# Substitutions in a minibinder against UDP-N-acetylmuramate–alanine ligase

Target sequence: MSDALSSDASPAPAAVPRPPGTAAVPPHSDPLRLEIAAAAARLIADGGLDYGSAKRKAVQMLFDGDTVPRGAMPDNVEVDAALREHLELFDDAHAARVARMRRVALALMRELADYEPYLTGAVWKGIVAEHAPIHIQLFHDDVKDIEIRLLNDGLDFEVGEVPHFRGDGGRRDVEALMMVWRDEPVMLSLYPQDDLRGALRGTPAERGDAAGVERLLAATPGGLE

Starting binder sequence: SLLDLARRIKQLLDEIKENGDSSHDWDNFFLMLAKLRHELRKSSSDDDESASEIARRLIDYMLEQIKKGKANADDLDEVLDILIDIVEAIEDD

Predicted structure:
């Protein structure tokens, strides 16, 4: 009866250890949390803002500087749900875009198989606003190996930094490589191999390997084509 | 479209101006500029090649400022307005 919930390491009682988005079962959200989440979703979909910035701006727009009631701020799961609903209602191309971007991501992950690639972010979750980047985490101790590989492949990339996936306000930023690959914007975030164990705790909710991406595409009509 | 992408880039810059900058906000801005540069190269016709080259040079300037850590949202806003005008002209063809 409760075997679907036997993944008890999961905080989600939904009984479905689904790929990205399965944690979108909303609690009893009050109408204000839903309104903030919906406004944040529009800002992410239309403006490309990150979740934190979108929530802050949504509050500014809705409250005009007034105090937000305690407990009214939605969490990222609630924003995910609102974003998915928004894209489904207003973006007829969304399903095709998710499949296309997952195929591109998978192809790149196969090229980078030596570096333990994991797909994360919007493309993994399947809530892809137009122009959302492909975000792949790589777990490999020698960052220079990765950079040399990309240079040998003739790829132009730029170096930046992003918060660690376990990040506490940007403490321990990691190197990111930014490029366009097969017409898609790509961010590769680079982690030492010791971080892989922590990343697996968020799998499959927050990320997945190439086999995980293959499974998502196989479940989608025409996804692997 | 090119213009839709350029306007999204403008929205990102407006957010940076309102809320201060973080490295992540500039990374997103960088990626969208790189995407627009790529699309301009793909979509150039012979008739639009001069305008497309000028647009790509403006993008390269902005990318360079970000790489050097010298990105200033007000300065880039002026450059981005010129870029949007050029993209509008390209798409009006």
């Amino acid at each position: 009866m409760s075997d679907a919930l036997s993944s008890d390491a999961s905080p989600a009682p939904a009984a479905v250890p689904r790929p990205p988005g399965t944690a979108a079962v909303p609690p009893h959200s009050d109408p204000l949390r839903l309104e903030i989440a919906a406004a944040a979703a529009r800002l992410i979909a239309d403006g490309g803002l990150d979740y934190g910035s979108a929530k802050r701006k949504a509050v500014q727009m809705l409250f005009d500087g007034d105090t937000v009631p305690r407990g009214a701020m939605p969490d990222n799961v609630e924003v995910d749900a609102a974003l998915r609903e928004h894209l489904e209602l207003f973006d007829d191309a969304h399903a095709a875009r998710v499949a296309r971007m997952r195929r591109v991501a998978l192809a790149l992950m196969r090229e980078l198989a030596d570096y333990e690639p994991y797909l994360t972010g919007a493309v993994w979750k399947g809530i892809v606003a137009e122009h959302a980047p492909i975000h792949i985490q790589l777990f490999h101790d020698d960052v220079k190996d990765i950079e040399i590989r990309l240079l040998n492949d003739g790829l132009d990339f730029e170096v930046g930094e992003v918060p660690h996936f376990r990040g506490d306000g940007g403490r321990r930023d990691v190197e990111a490589l930014m490029m366009v690959w097969r017409d898609e914007p790509v961010m590769l975030s680079l982690y030492p191999q010791d971080d892989l164990r922590g990343a697996l705790r968020g799998t499959p909710a927050e990320r997945g390997d190439a086999a995980g991406v293959e499974r998502l595409l196989a479940a989608t009509p025409g996804g692997l084509e | 479209s090119l213009l839709d992408l350029a306007r999204r880039i403008k929205q990102l810059l407006d957010e940076i101006k309102e809320n201060g900058d973080s490295s992540h906000d500039w990374d997103n801005f960088f990626l969208m500029l790189a995407k627009l540069r790529h699309e301009l190269r793909k979509s150039s016709s012979d008739d639009d090649e001069s305008a497309s080259e000028i647009a790509r040079r403006l993008i390269d300037y902005m990318l360079e400022q970000i790489k050097k850590g010298k990105a200033n949202a007000d300065d880039l806003d002026e450059v981005l307005d010129i870029l949007i005008d050029i993209v509008e002209a390209i798409e009006d063809d």

The site on this Pseudomonadota ligase included a strand surface where nonpolar Met178, Val180, Pro185 and Met187 lay among acidic Glu158, Glu161 and Asp183. The 93-residue binder laid helix 2 across it, while helix 1 met target Leu49, Lys57 and His131.

Every structure and binding outcome here was predicted, and none was measured. Each trial altered the best binder so far, called the template, and was compared with it.

## Trial 1: Asp27→Asn

Asp27→Asn in helix 2 was predicted to stabilize the complex. Asparagine kept the contact with target Met178 and added a hydrogen bond to the target's Glu161 backbone. A neutral amide probably suited this acidic neighborhood better than a carboxylate of similar size. This design became the template.

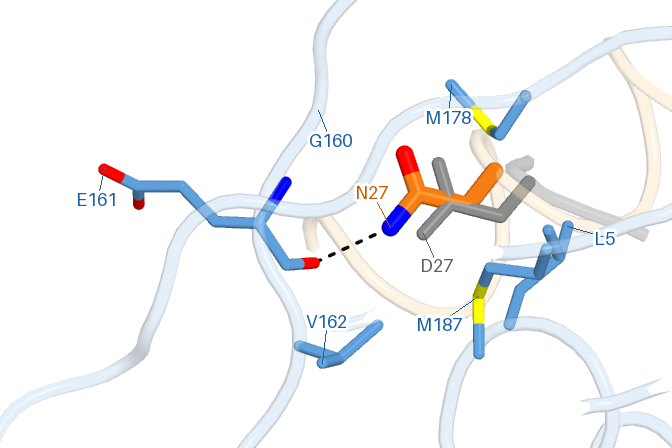
Asp27→Asn, with the old side chain in gray, the new one in orange, and target residues including Glu161 and Met178 in blue. Only one of the repeated predictions is pictured each time, with dashes for its possible hydrogen bonds; the text follows the consensus of the predictions, so the two can differ.

## Trial 2: Asn19→Gln

Asn19→Gln left predicted stability about the same, and the template stood. This helix 1 residue traded a glancing contact with target Arg56 for an equally faint one with Gln60, remaining peripheral.

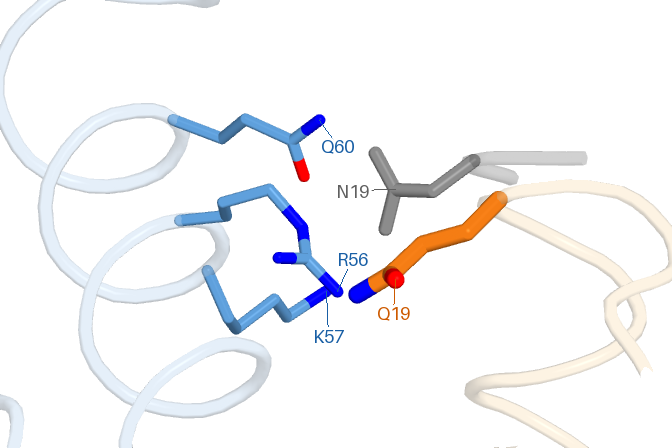
Asn19→Gln beside target Arg56, Lys57 and Gln60.

## Trial 3: Gln11→Arg

Gln11→Arg in helix 1 made no appreciable difference to the prediction and was not kept. Arginine still rested against target Gly47 and gained a hydrogen bond to the Asp46 backbone, without evident benefit.

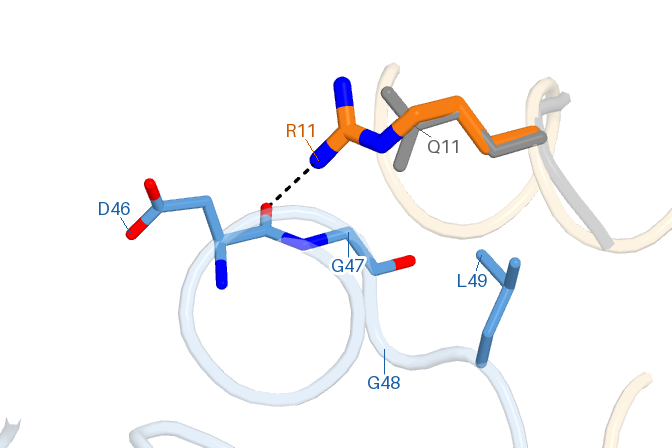
Gln11→Arg with target Asp46, Gly47, Gly48 and Leu49.

## Trial 4: Asn19→Arg

With Asn19→Arg, the modelled complex was about as stable as before. A faint contact with target Arg56 became a close approach of positive charges, perhaps tolerated because it lay at the interface edge. The template kept Asn19.

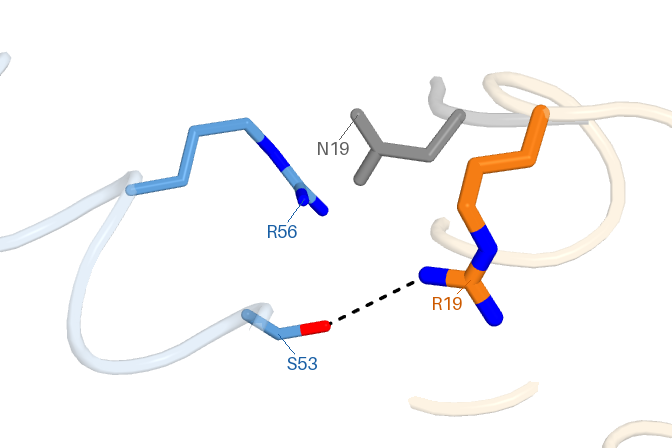
Asn19→Arg near target Ser53 and Arg56.

## Trial 5: Glu18→Lys/Asn19→Arg/Leu31→Ile

Glu18→Lys/Asn19→Arg/Leu31→Ile was predicted to destabilize the complex greatly and was dropped. Binder Lys18 made no lasting contact, while Arg19 hydrogen-bonded to target Ser53 near like-charged Arg56. In helix 2, Ile31 retained target Met178 and Pro185 but lost Pro133. Since Arg19 alone had been neutral, poorer packing by the β-branched isoleucine or the further positive charge on helix 1 may have been responsible.

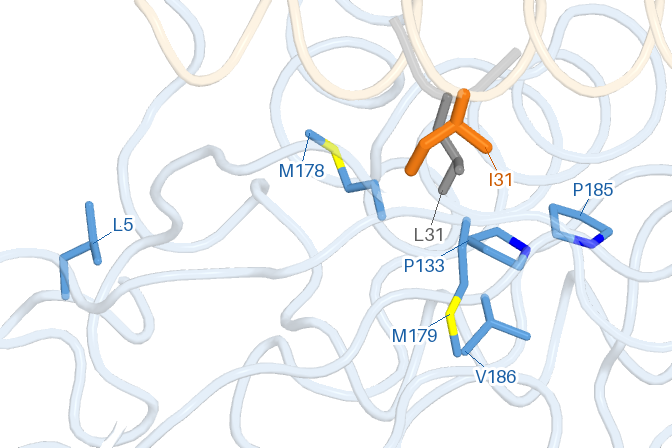
Leu31→Ile among target Pro133, Met178 and Pro185.

## Trial 6: Asn19→Tyr/Phe30→Met/Ala34→Asp

Predicted stability fell with Asn19→Tyr/Phe30→Met/Ala34→Asp, so the template stayed. Binder Tyr19 settled against target Lys57 and Gln60, but Met30 lost phenylalanine's contact with target Glu158. Asp34 brought a charge near the target's nonpolar Met178 and Val180. Either helix 2 change could have outweighed a new salt bridge from binder Arg37 to target Glu158.

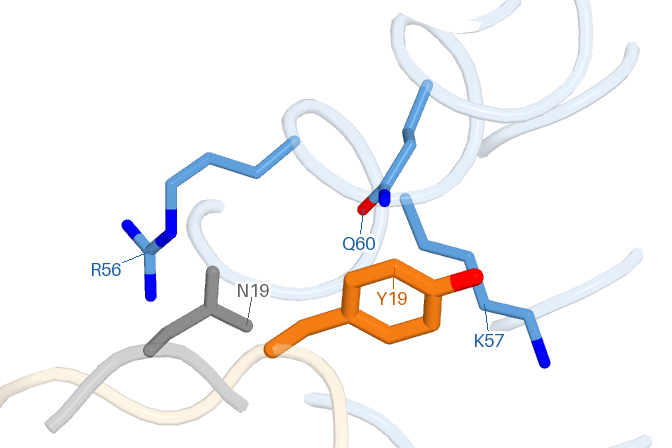
Asn19→Tyr with target Arg56, Lys57 and Gln60.

## Trial 7: Glu15→Met/Phe30→Leu/Glu39→Trp

Glu15→Met/Phe30→Leu/Glu39→Trp destabilized the modelled complex and was set aside. In helix 1, Met15 touched target Leu49 and Lys57 but could not form glutamate's salt bridge. Binder Leu30 kept target Met178 and lost Glu158, while Trp39, like its predecessor, only grazed target Asp183. The binder also shifted on the target, further obscuring the cause.

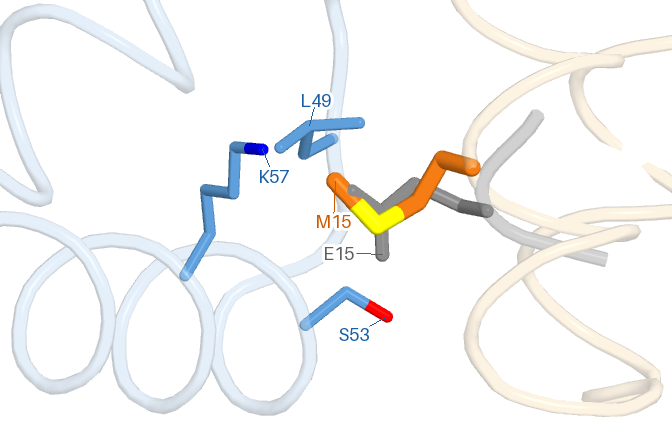
Glu15→Met beside target Leu49, Ser53 and Lys57.

## Trial 8: Asn27→His

Asn27→His was predicted to destabilize the complex. Histidine preserved the hydrogen bond to the target's Glu161 backbone and spread onto Gly160 and Val162, but binder His24 lost target Val162 and Pro163. The larger ring may have gained its contacts at a neighbor's expense. Asn27 was retained.

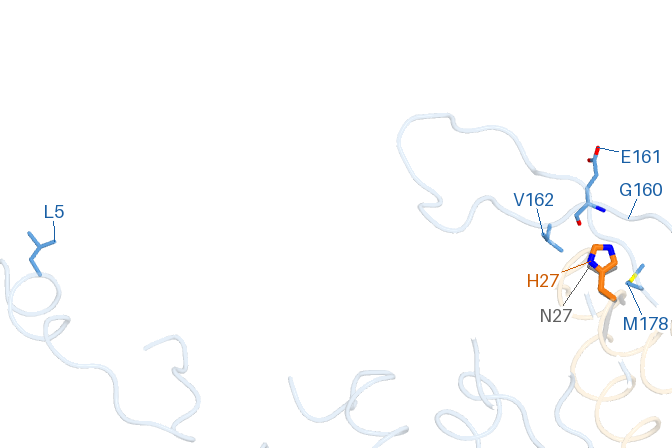
Asn27→His with target Gly160, Glu161, Val162 and Met178.

## Trial 9: Asn27→Trp/Met32→Tyr/Lys35→Trp

A large destabilization was predicted for Asn27→Trp/Met32→Tyr/Lys35→Trp, which was discarded. Binder Trp27 reached target His135, Val162 and Met187, and both Tyr32 and Trp35 met target His131, the tyrosine bonding to its backbone. However, the hydrogen bonds from positions 27 and 35 to the target's Glu161 and Asp183 backbones disappeared. So much aromatic bulk on helix 2 probably fitted poorly.

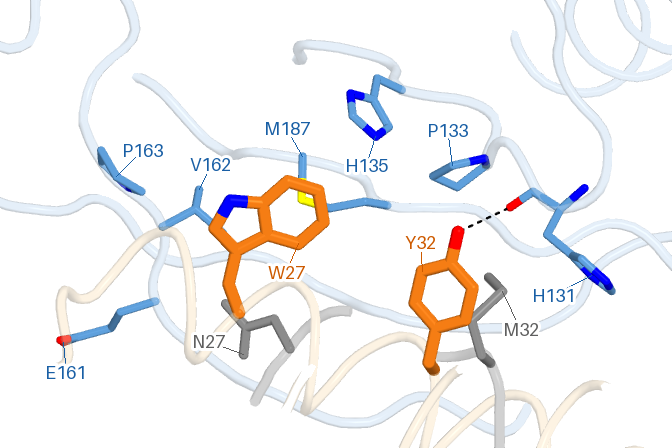
Asn27→Trp/Met32→Tyr among target His131, His135, Val162 and Met187.

## Trial 10: Glu15→His/Phe30→Lys/His38→Met

Glu15→His/Phe30→Lys/His38→Met lowered predicted stability and was not adopted. Binder position 15 lost its salt bridge to target Lys57, and position 38 its hydrogen bond to target Asp183. Lys30 exchanged contact with target Glu158 for a hydrogen bond to the Val159 backbone. The binder moved as well, and no single loss could be blamed.

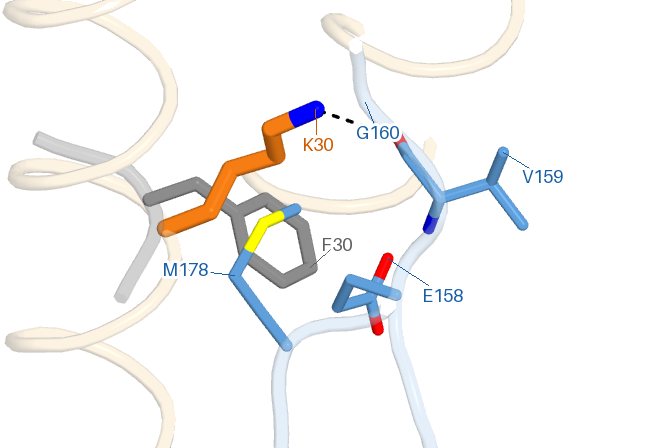
Phe30→Lys near target Glu158, Val159 and Met178.

## Trial 11: Ala34→Leu

Ala34→Leu was predicted to stabilize the complex. Alanine had only brushed target Val180, whereas leucine reached from helix 2 to target Glu158 and Met178. It probably filled unused space against the methionine and the nonpolar stem of the glutamate. Leu34 joined Asn27 in the template.

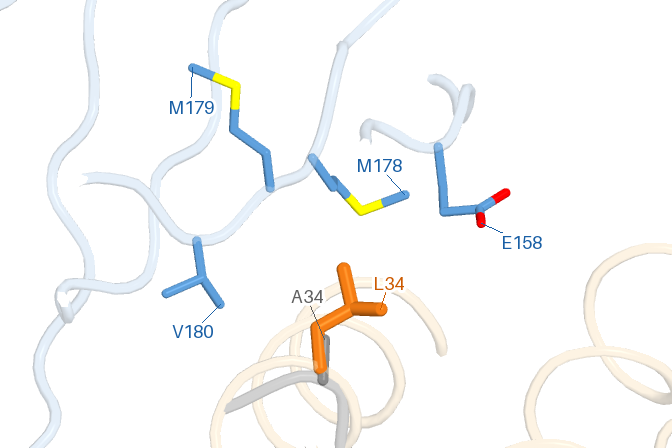
Ala34→Leu with target Glu158, Met178 and Val180.

## Trial 12: Lys35→Met

The prediction was essentially unchanged by Lys35→Met in helix 2. Methionine gave up the hydrogen bond to the target's Asp183 backbone, kept Pro185 and added contacts with Val180 and Glu184. These and other gains and losses across the interface may have balanced. Lys35 stayed.

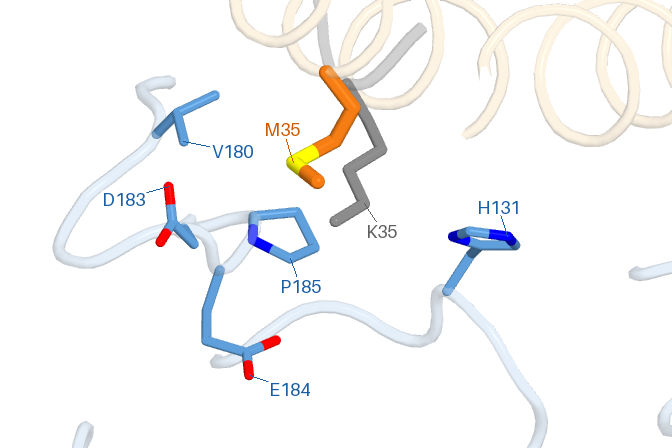
Lys35→Met beside target Val180, Asp183, Glu184 and Pro185.

## Trial 13: Gly20→Asp

Gly20→Asp had a neutral predicted effect and was not kept. Neither residue in this binder loop made sustained contact with the target. Binder His24 lost target Val162 and Pro163 without apparent cost, so that loss alone was unlikely to explain trial 8.

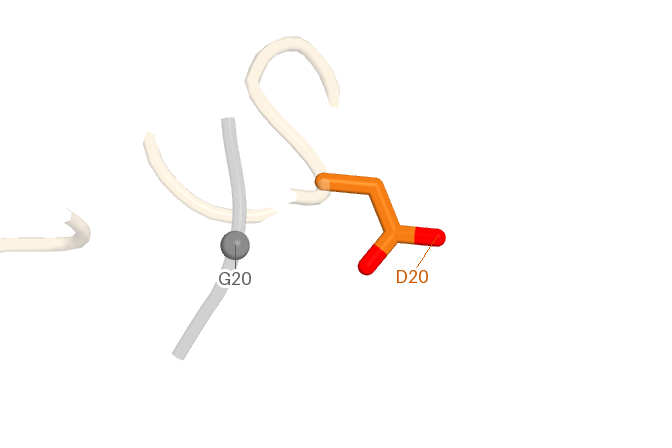
Gly20→Asp, with no target residue near enough to be drawn.

## Trial 14: Ser23→Gln/Met32→Gln/Leu36→Ile

Computed stability held level with Ser23→Gln/Met32→Gln/Leu36→Ile, all in helix 2. Gln32 replaced packing against target Pro185 with a hydrogen bond to the His131 backbone, possibly an even trade. Binder Gln23 skimmed target Glu161, and position 36 stayed out of the interface. The template was unchanged.

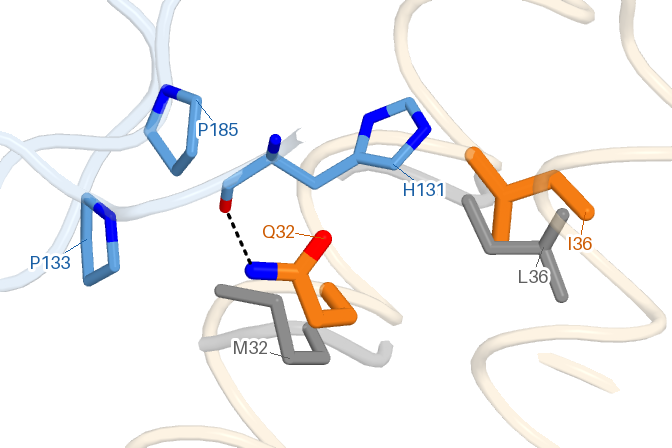
Met32→Gln/Leu36→Ile with target His131, Pro133 and Pro185.

## Trial 15: Glu15→Val

Glu15→Val was predicted neither to stabilize nor to destabilize the complex, and Glu15 remained. Valine kept target Leu49 but lost the salt bridge to Lys57. That bridge therefore seemed dispensable, at least in this template.

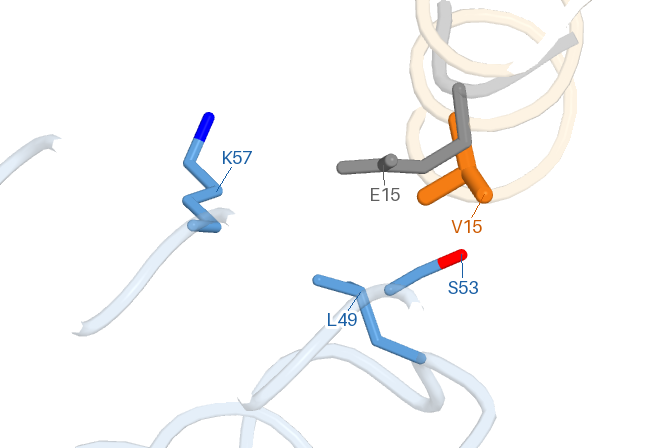
Glu15→Val near target Leu49, Ser53 and Lys57.

## Trial 16: Glu15→Asn/Phe30→Arg/Leu34→Glu

Glu15→Asn/Phe30→Arg/Leu34→Glu was predicted to destabilize the complex and was dropped. Binder Asn15 lost target Lys57, while Arg30 formed a salt bridge with target Glu158 and a hydrogen bond to the Val159 backbone. Glu34 lost target Met178 and placed a negative charge beside Glu158. This was a plausible cause, echoing Asp34 in trial 6, though neither acid was tested alone.

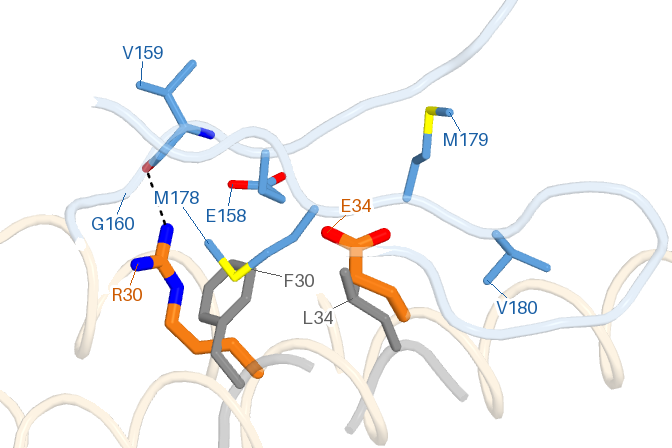
Phe30→Arg/Leu34→Glu with target Glu158, Val159 and Met178.

## Trial 17: Arg8→Phe/His24→Asn/Phe30→Leu

Arg8→Phe/His24→Asn/Phe30→Leu was predicted to stabilize the complex and became the template. In helix 1, Phe8 lay against target Gly48 and His131, giving up arginine's hydrogen bonds to the target backbone. Binder Asn24 kept target Pro163 but lost Val162 and a hydrogen bond to Asp173. Unlike in trial 7, Leu30 held both target Glu158 and Met178, perhaps helped by binder Leu34 one turn away. The contacts did not explain the gain, which belonged to the combination.

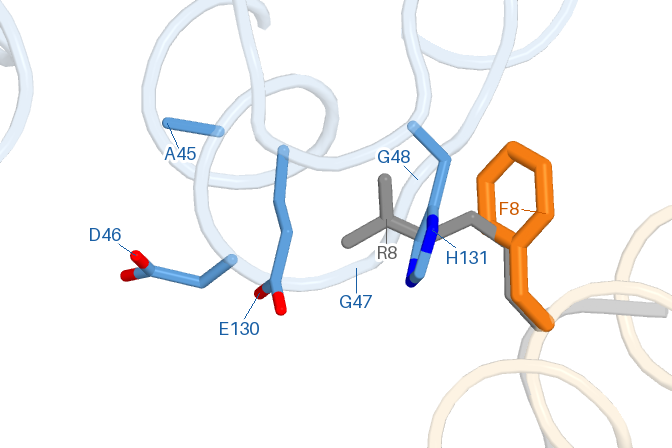
Arg8→Phe among target Asp46, Gly48, Glu130 and His131.

## Trial 18: Glu18→Gln

Glu18→Gln left predicted stability much as it was and was not retained. This helix 1 position stayed marginal, swapping a light touch on target Gln60 for one on Lys57.

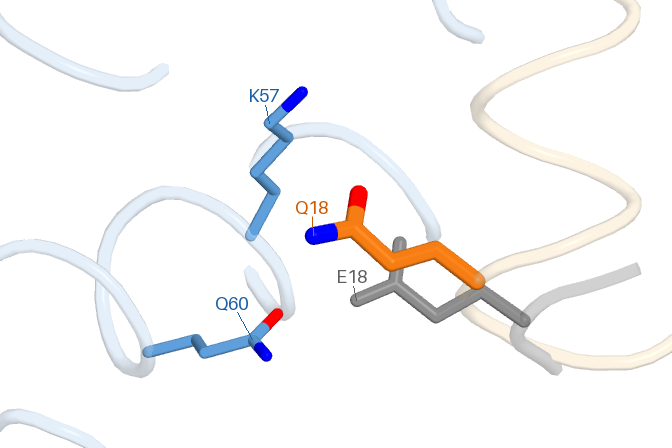
Glu18→Gln beside target Lys57 and Gln60.

## The final design and what the target wants

The best design came from trial 17 and carried Arg8→Phe/His24→Asn/Asp27→Asn/Phe30→Leu/Ala34→Leu. It was predicted to form a far more stable complex than the starting binder, with a confidently modelled interface.

Final binder sequence: SLLDLARFIKQLLDEIKENGDSSNDWNNFLLMLLKLRHELRKSSSDDDESASEIARRLIDYMLEQIKKGKANADDLDEVLDILIDIVEAIEDD

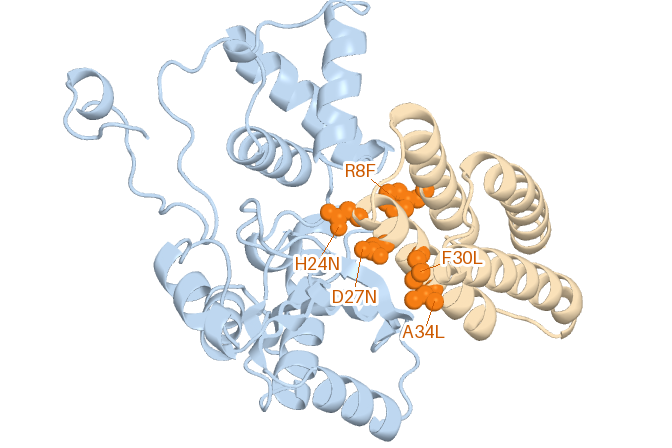
The final complex, with the target in pale blue, the binder in pale orange and side chains that differ from the start as orange spheres.

The predictions favored an interface carried by binder helix 2, with leucines at 30, 31 and 34 around target Met178 and a compact, neutral asparagine at 27 bonding to the target's Glu161 backbone. Asn27 and Leu34 had the clearest support, since each helped alone. Binder Lys35, His38 and Lys42 offered polar partners to target Asp183, although methionine also served at 35. On helix 1, Phe8 against target His131 was favored as part of a combination, and position 15 accepted glutamate or valine against target Leu49.

The predictions argued against rings at binder position 27 and, from combined trials only, against acids at 34, isoleucine at 31, and methionine or basic residues at 30. Single substitutions at peripheral positions 11, 18, 19 and 20 brought no predicted benefit, even when they added a hydrogen bond.